User: The target is an acyl-homoserine-lactone synthase from Alteromonadales.

Target sequence: MISFTNDFGHLLPENQRQELFEYRHKVFIEQLGWELKTNGSIETDEFDNEHTCYVIAKNNEGNITGCSRLLPTTQPYLLECIFPMLLEGVFPPKSKDIWELSRFTSMNVNGLKSNNNGQMTGELTQRLLWESFDIAKQNGARGIVSVSPLGIERLLKSMGIEGQRLGKPMKVNGYMLFACYVDFRNVEDFLI

Starting nanobody, numbered sequentially along the chain: QVQLVESGGGSVQAGGSLRLSCAASGSISSFDVLAWFRQAPGKGREGVAVIYERPFYRDAVKGRFTISQDNAKNTLYLQMNSLKPEDTAMYYCAAWTIVVGPGLFAPRAVDYYWGQGTQVTVSS

Co-folded model of the target and the binder:
């Protein structure tokens, strides 16, 4: 049984923040091999602040088995600051109605080897994505933007969601990335 | 650690030109992205022009601004022509390396450096 919680950075207790950032380190650094300089056994960046909303999935043993990060586009966010070329000159979204999704994973690191290179499959991945959209909507979002590899379109389609490309996909260090936008007004099975 | 220092800002009448320079203390050819951002008072910082293998421009400046680099001088440039009052802002240069790996969402930047900014003021 998987439970979901969410909290803003300024409301998340220190021990829970530490646990989340250690989980992110295990997934992104240790399992997925992201070549990042980290501080000890935690993974954070400049977008982890008091305005950040975290979505956390836990099993019935209390272990984190997934997470996502939601950034208000009214604050600095990843697409506008790091990947502005993906917008091909279009002004990045800056609205209380649009949030950015990043640091998304449904990997259970307690029993897994590193052979699953982030392939999006299984029920938990879809549940975490729905929960992330629902939490963004509860915070006033009408849509989600993300920097994503092309594979996200197949996942969204399998969930009955049509994503929009805000620019042409680009090859970045061997990965085809694009700015993906999901408009919640086009998602009819969106239940609270 | 690399330092970025902007210069060439100032005041100019509408229709005028300015050339911004960004001197790097290290090799700019080692970065994946070179960029100019700007921030007007009371507004968020926004991308203006970016080099990632080729230049990209915000629509509002396309045809008026030109981003370029000189790797031998470790310098990034922004040539700004036909300036308008709405171009008034603090201009920042930035350089970073992109980390991309397996996963479903958003890679990350590393070695992200910003300059302190240079003011551009365009009067009507």
């Amino acid at each position: 049984m998987i439970s979901f919680t969410n909290d803003f950075g300024h409301l998340l207790p220190e021990n829970q923040r530490q646990e989340l950032f250690e989980y992110r380190h295990k997934v992104f650094i240790e399992q997925l091999g992201w070549e990042l300089k980290t501080n000890g056994s935690i993974e954070t960046d400049e977008f982890d602040n008091e305005h950040t909303c975290y979505v956390i999935a836990k099993n019935n043993e209390g272990n984190i088995t997934g997470c996502s990060r939601l950034l208000p586009t009214t604050q600095p966010y990843l697409l506008e600051c790091i990947f502005p070329m993906l917008l091909e000159g279009v002004f990045p979204p800056k609205s209380k109605d649009i949030w950015e999704l990043s640091r998304f994973t449904s990997m259970n690191v307690n029993g897994l080897k590193s052979n699953n290179n982030g392939q999006m499959t299984g029920e938990l991945t879809q549940r975490l994505l729905w929960e992330s959209f629902d939490i963004a909507k509860q915070n006033g979002a009408r849509g989600i933007v993300s920097v994503s590899p092309l594979g996200i379109e197949r996942l969204l389609k399998s969930m009955g969601i049509e994503g929009q490309r805000l620019g042409k996909p680009m090859k970045v260090n061997g990965y085809m990335l694009f700015a993906c936008y999901v408009d919640f007004r086009n998602v009819e099975d969106f239940l609270i | 650690q690399v330092q970025l220092v902007e210069s060439g800002g100032g005041s100019v009448q509408a229709g005028g030109s300015l050339r911004l320079s960004c001197a790097a203390s290290g090799s700019i050819s080692s970065f994946d992205v070179l960029a100019w951002f700007r921030q007007a008072p009371g507004k968020g910082r926004e991308g203006v022009a970016v080099i990632y293998e080729r230049p990209f421009y915000r629509d509002a400046v396309k045809g008026r601004f030109t981003i370029s680099q000189d790797n031998a001088k470790n310098t990034l440039y922004l040539q700004m022509n036909s300036l308008k009052p709405e171009d008034t802002a603090m201009y920042y240069c930035a350089a970073w390396t992109i980390v991309v790996g397996p996963g479903l969402f958003a890679p990350r930047a590393v070695d992200y450096y910003w300059g302190q900014g240079t003011q551009v003021t365009v009067s009507s």

Advisor: All structures and outcomes here come from computational prediction, and none is measured.

User: The first trial makes V99E and P107A in the binder's CDR3. What happens?

Advisor: The pair is predicted to bind better and becomes the baseline. V99 lies against the target's W34 and L36; E99 keeps W34, trades L36 for E35, and hydrogen bonds to the E35 backbone. A107 keeps proline's contact with target F83, loses V147, and gains a backbone hydrogen bond to target R103. Alanine has the backbone NH that proline lacks, which may help, but this trial cannot divide the credit.

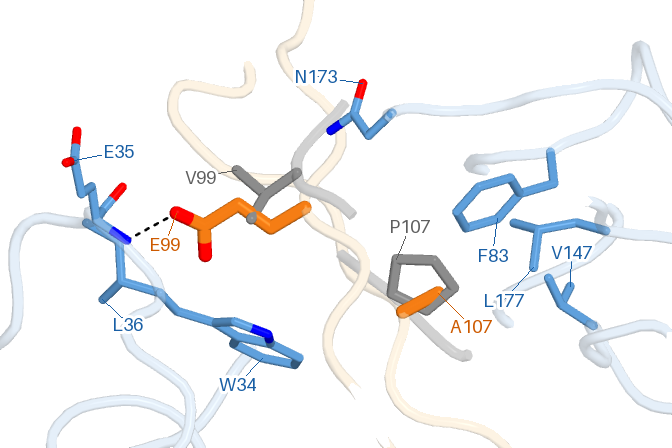
V99E and P107A near target W34, E35 and F83, with old side chains gray, new ones orange and target residues blue. Here and below, any dashes link polar atoms that lie close in one sampled model; the discussion ignores those that don't recur across predictions.

User: What about G103N, also in CDR3?

Advisor: Predicted binding is about the same, so glycine stays. G103 only grazes the target's M120 and P149, whereas asparagine meets L32 and hydrogen bonds to T105. The new bond may merely repay the cost of taking a polar group out of water.

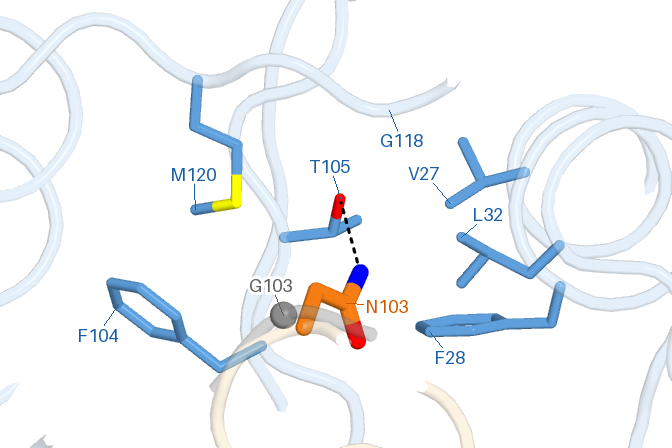
G103N near target L32, T105 and M120.

User: And R58S in CDR2?

Advisor: It makes little predicted difference and is not kept. Arginine rests against the target's F91, while the much shorter serine just brushes G89. The F91 contact seems dispensable here, though a salt bridge appearing between binder D111 and target K37 could mask its loss.

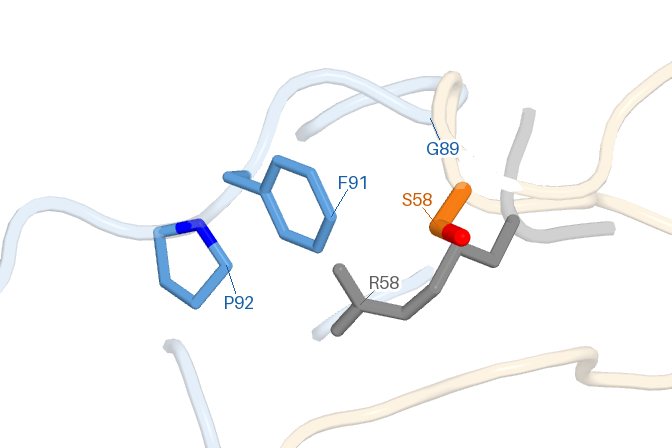
R58S near target G89, F91 and P92.

User: How does its neighbor fare with D59Y?

Advisor: The design is expected to bind about as well as the baseline, which stands. D59 sits at the fringe of the target's E88 and G89. Tyrosine settles against G89 with a hydrogen bond between backbones, but that bond needs no particular side chain, and aspartate makes it in the starting design.

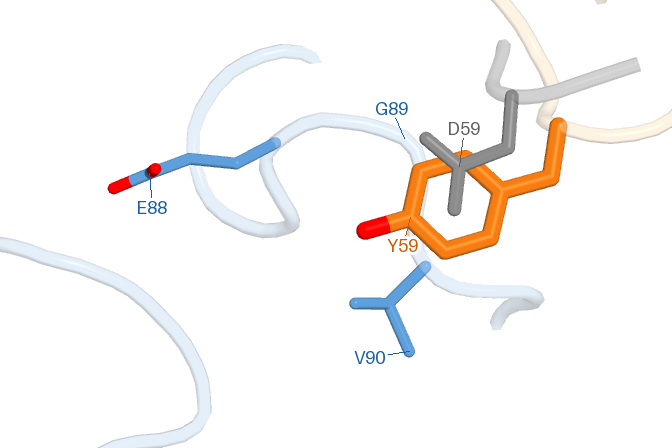
D59Y beside target E88, G89 and V90.

User: Back in CDR3, what does I98L do?

Advisor: This one is predicted to bind better, and L98 joins the baseline. Both side chains touch the target's hydrophobic F83 and V172. Isoleucine's backbone hydrogen bond to N173 disappears, while binder P102 picks up target Y175. Leucine branches farther from the backbone and may let the loop sit more comfortably, though the contacts offer no clear explanation.

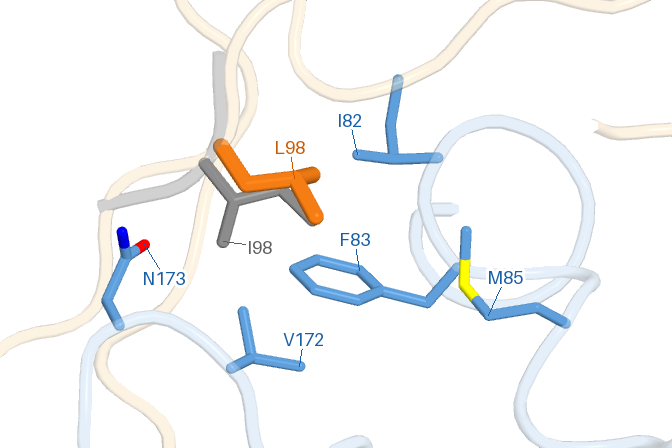
I98L near target F83, V172 and N173.

User: What comes of A107V?

Advisor: Valine is predicted to bind worse, so alanine remains. It retains the F83 contact and the backbone bond to target R103, and also reaches L78 and V147. Meanwhile binder P102 loses target Y175. Despite the hydrophobic surroundings, a branched side chain may crowd this spot and shift the loop.

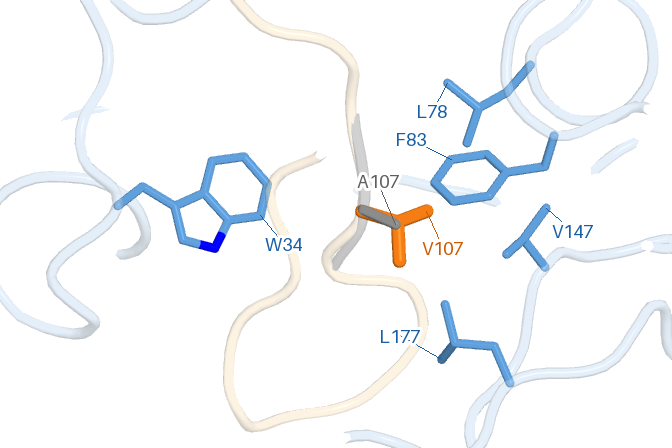
A107V among target L78, F83 and V147.

User: Suppose R58S is combined with E99T?

Advisor: The prediction is essentially level, and neither change is adopted. S58 again gives up the target's F91. T99 loses glutamate's contact with W34 and its bond to the E35 backbone, only skimming E35, L36 and N173. Since R58S alone is neutral on an earlier baseline, position 99 also appears tolerant.

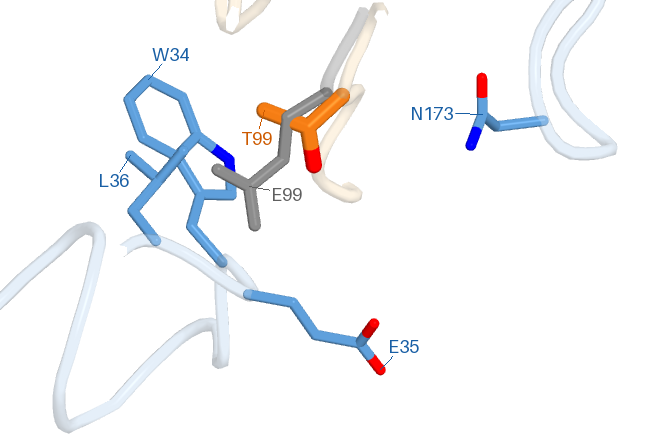
E99T near target W34, E35, L36 and N173.

User: What is the effect of F105I in CDR3?

Advisor: The design is predicted to bind worse, and phenylalanine stays. Its ring fills a largely hydrophobic pocket lined by the target's L101, S102, F104, L129, S146, S148 and I152. Isoleucine keeps the backbone bond to R103 and adds another to F104, but loses L129, S148 and I152. Filling the pocket probably matters more than the added bond.

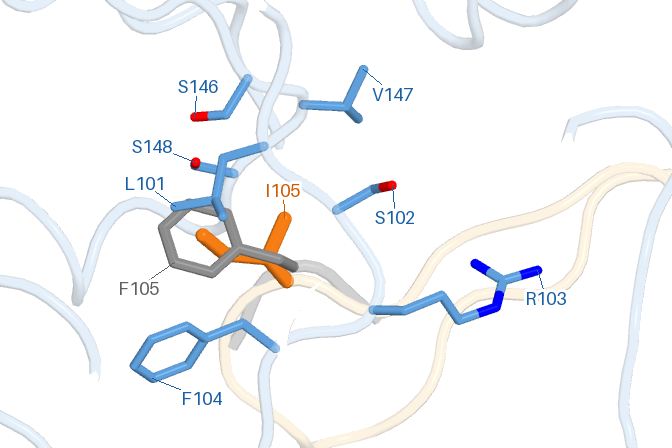
F105I near target L101, F104, S146 and S148.

User: And V110T, farther along that loop?

Advisor: Better binding is predicted, and T110 is carried forward. Neither residue makes steady contact with the target in this comparison. Elsewhere, binder V100 gains a backbone bond to target N173, P102 moves from Y175 to W34, and E99 exchanges its E35 bond for contact with L36. Threonine is similar in size but polar, so it may suit solvent exposure or alter the loop's shape; any benefit looks indirect.

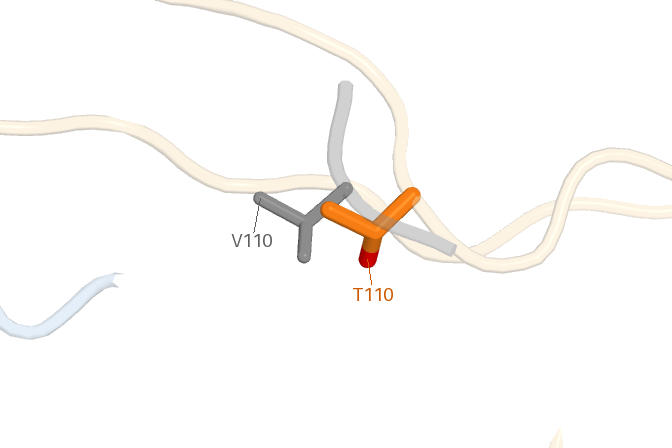
V110T, with no target residue close enough to be drawn.

User: What about V100I together with G103H?

Advisor: Together they are predicted to bind far worse, and both are dropped. I100 keeps valine's contacts with the target's F83, V172, Y175 and L177, but touches N173 without the backbone bond. Where glycine hardly meets L32, histidine presses against L32, M107 and M120. Binder P102 also loses target W34. Added bulk may displace the loop, but neither change can be singled out.

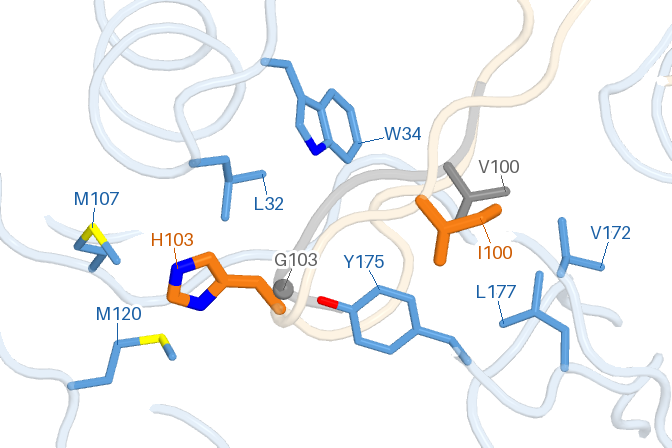
V100I and G103H near target L32, M107, M120, V172 and Y175.

User: How do F56V in CDR2 and R108N in CDR3 turn out?

Advisor: The model has them binding far worse, so the baseline holds. F56 spreads over the target's M85, E88 and M170, while valine reaches only E88. R108 lies along target W34 and L36 and bonds to the T44 backbone. Asparagine keeps L36, meets L78, bonds to D45 and E46, and removes a positive charge near target R103. Those apparent gains may be outweighed by lost contact with the methionines, W34 or both.

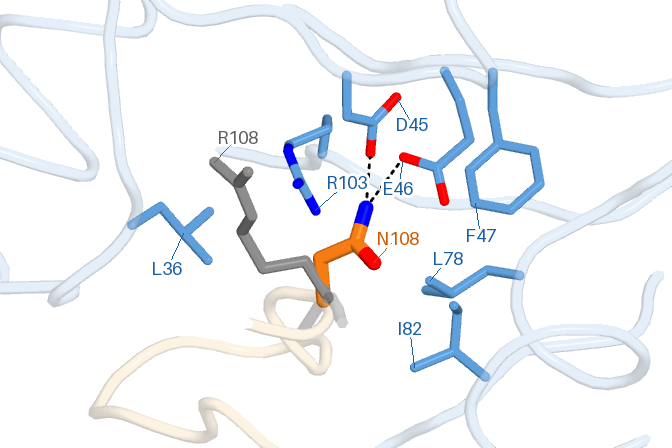
R108N near target L36, D45, E46 and R103.

User: What does R58K give?

Advisor: Lysine is predicted to bind worse and is set aside. It preserves the charge but has only glancing contact with the target's G89 and F91, where arginine sits against the F91 ring. Serine loses that contact too without a predicted penalty, so the contacts do not account for this result.

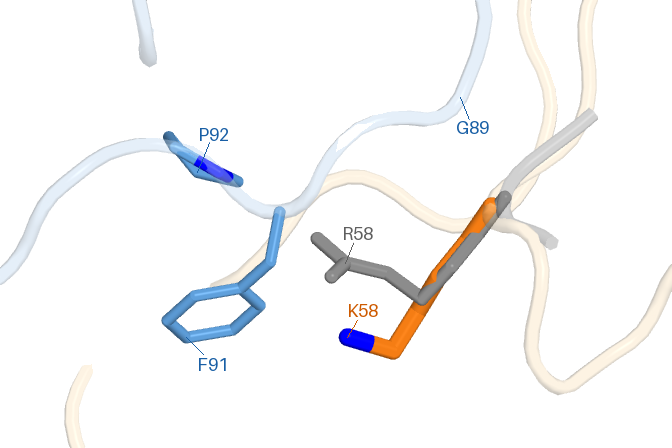
R58K near target G89, F91 and P92.

User: What if E99V restores the starting residue?

Advisor: Predicted binding hardly moves, and E99 is retained. Glutamate now touches the target's W34 and L36, and valine only W34. With threonine also tolerated, the charge seems unnecessary. That points toward P107A as the useful part of the first trial, although the baseline has changed since.

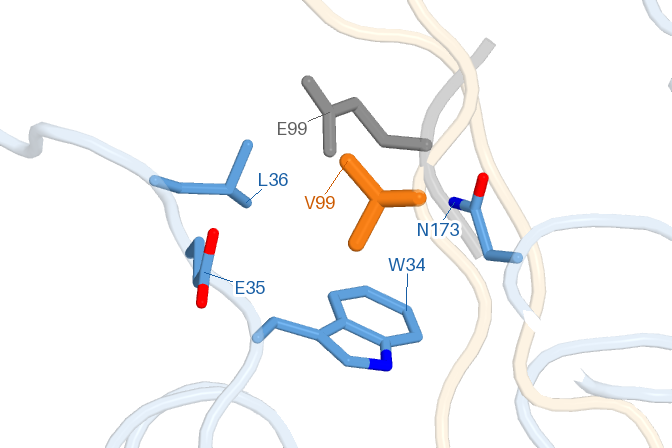
E99V near target W34 and L36.

User: And Y52F in CDR2 with V100P?

Advisor: This combination is predicted to bind far worse and is discarded. F52 keeps the target's M85 and V172 and adds M170, but lacks tyrosine's hydroxyl and loses the bond to the K171 backbone. P100 stays against V172, Y175 and L177, yet loses F83 and the backbone bond to N173. Proline also constrains the loop. Either change, or both, could be responsible.

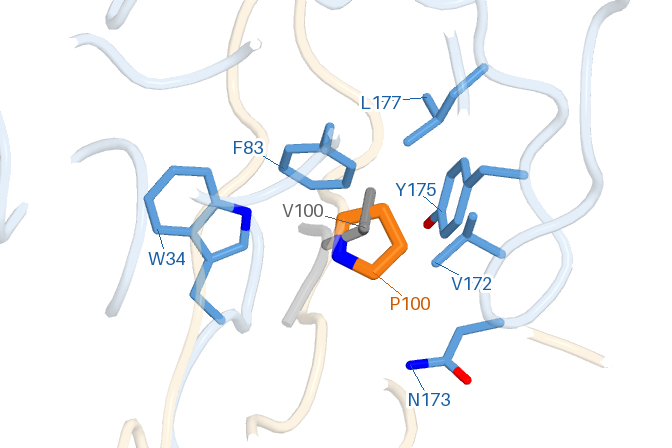
V100P near target F83, V172, N173 and Y175.

User: What happens with A107W?

Advisor: Tryptophan is predicted to bind far worse, leaving alanine in place. It keeps the target's F83 and the R103 bond, adds L78, V147, P149 and L177, and hydrogen bonds to the V147 backbone. However, binder V100 loses its N173 bond and P102 loses W34. Together with valine's result, this suggests that bulk here disturbs the surrounding loop.

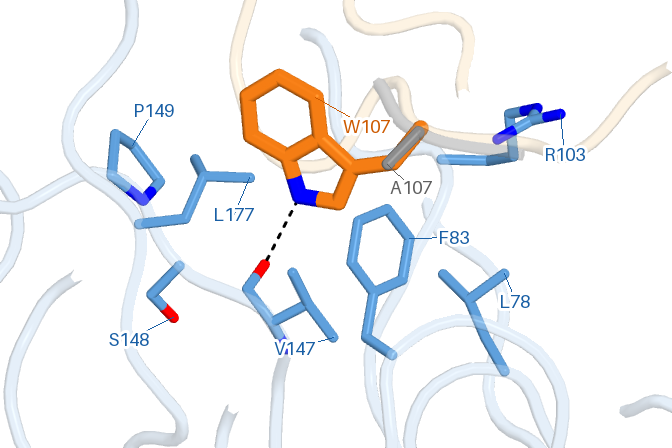
A107W among target L78, F83, V147, P149 and L177.

User: Which design is best overall, and what does this target want?

Advisor: The best carries I98L, V99E, P107A and V110T. It is predicted to bind far better than the start, with a confidently modelled interface.

Final sequence: QVQLVESGGGSVQAGGSLRLSCAASGSISSFDVLAWFRQAPGKGREGVAVIYERPFYRDAVKGRFTISQDNAKNTLYLQMNSLKPEDTAMYYCAAWTLEVGPGLFAARATDYYWGQGTQVTVSS

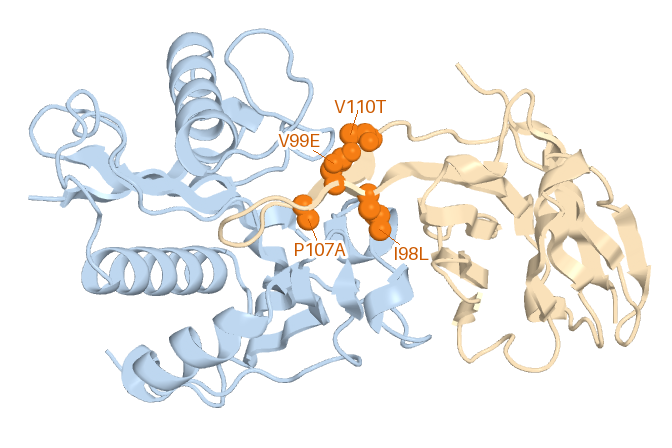
The final complex, with the target pale blue, the binder pale orange and side chains that differ from the start as orange spheres.

The predictions favor a closely fitted CDR3 with a large aromatic side chain at binder position 105, in the pocket by target L101, F104 and I152. They favor small alanine at 107, bonded through its backbone to target R103, leucine at 98 against F83 and V172, and polar threonine at 110, away from the target.

Binder V100, Y52, F56 and R108 are worth preserving, though the evidence comes only from paired changes. V100 covers the hydrophobic patch around target V172 and L177, the CDR2 aromatics cover M85, and R108 lies along W34 and L36. Binder positions 59 and 99 look permissive, and 103 accepts glycine or asparagine.

The predictions argue against bulk at 107, isoleucine at 105, lysine at 58, and the pairs V100I with G103H, F56V with R108N, and Y52F with V100P. On this target, extra contacts are a poor guide to predicted binding when they come at the expense of the loop's fit.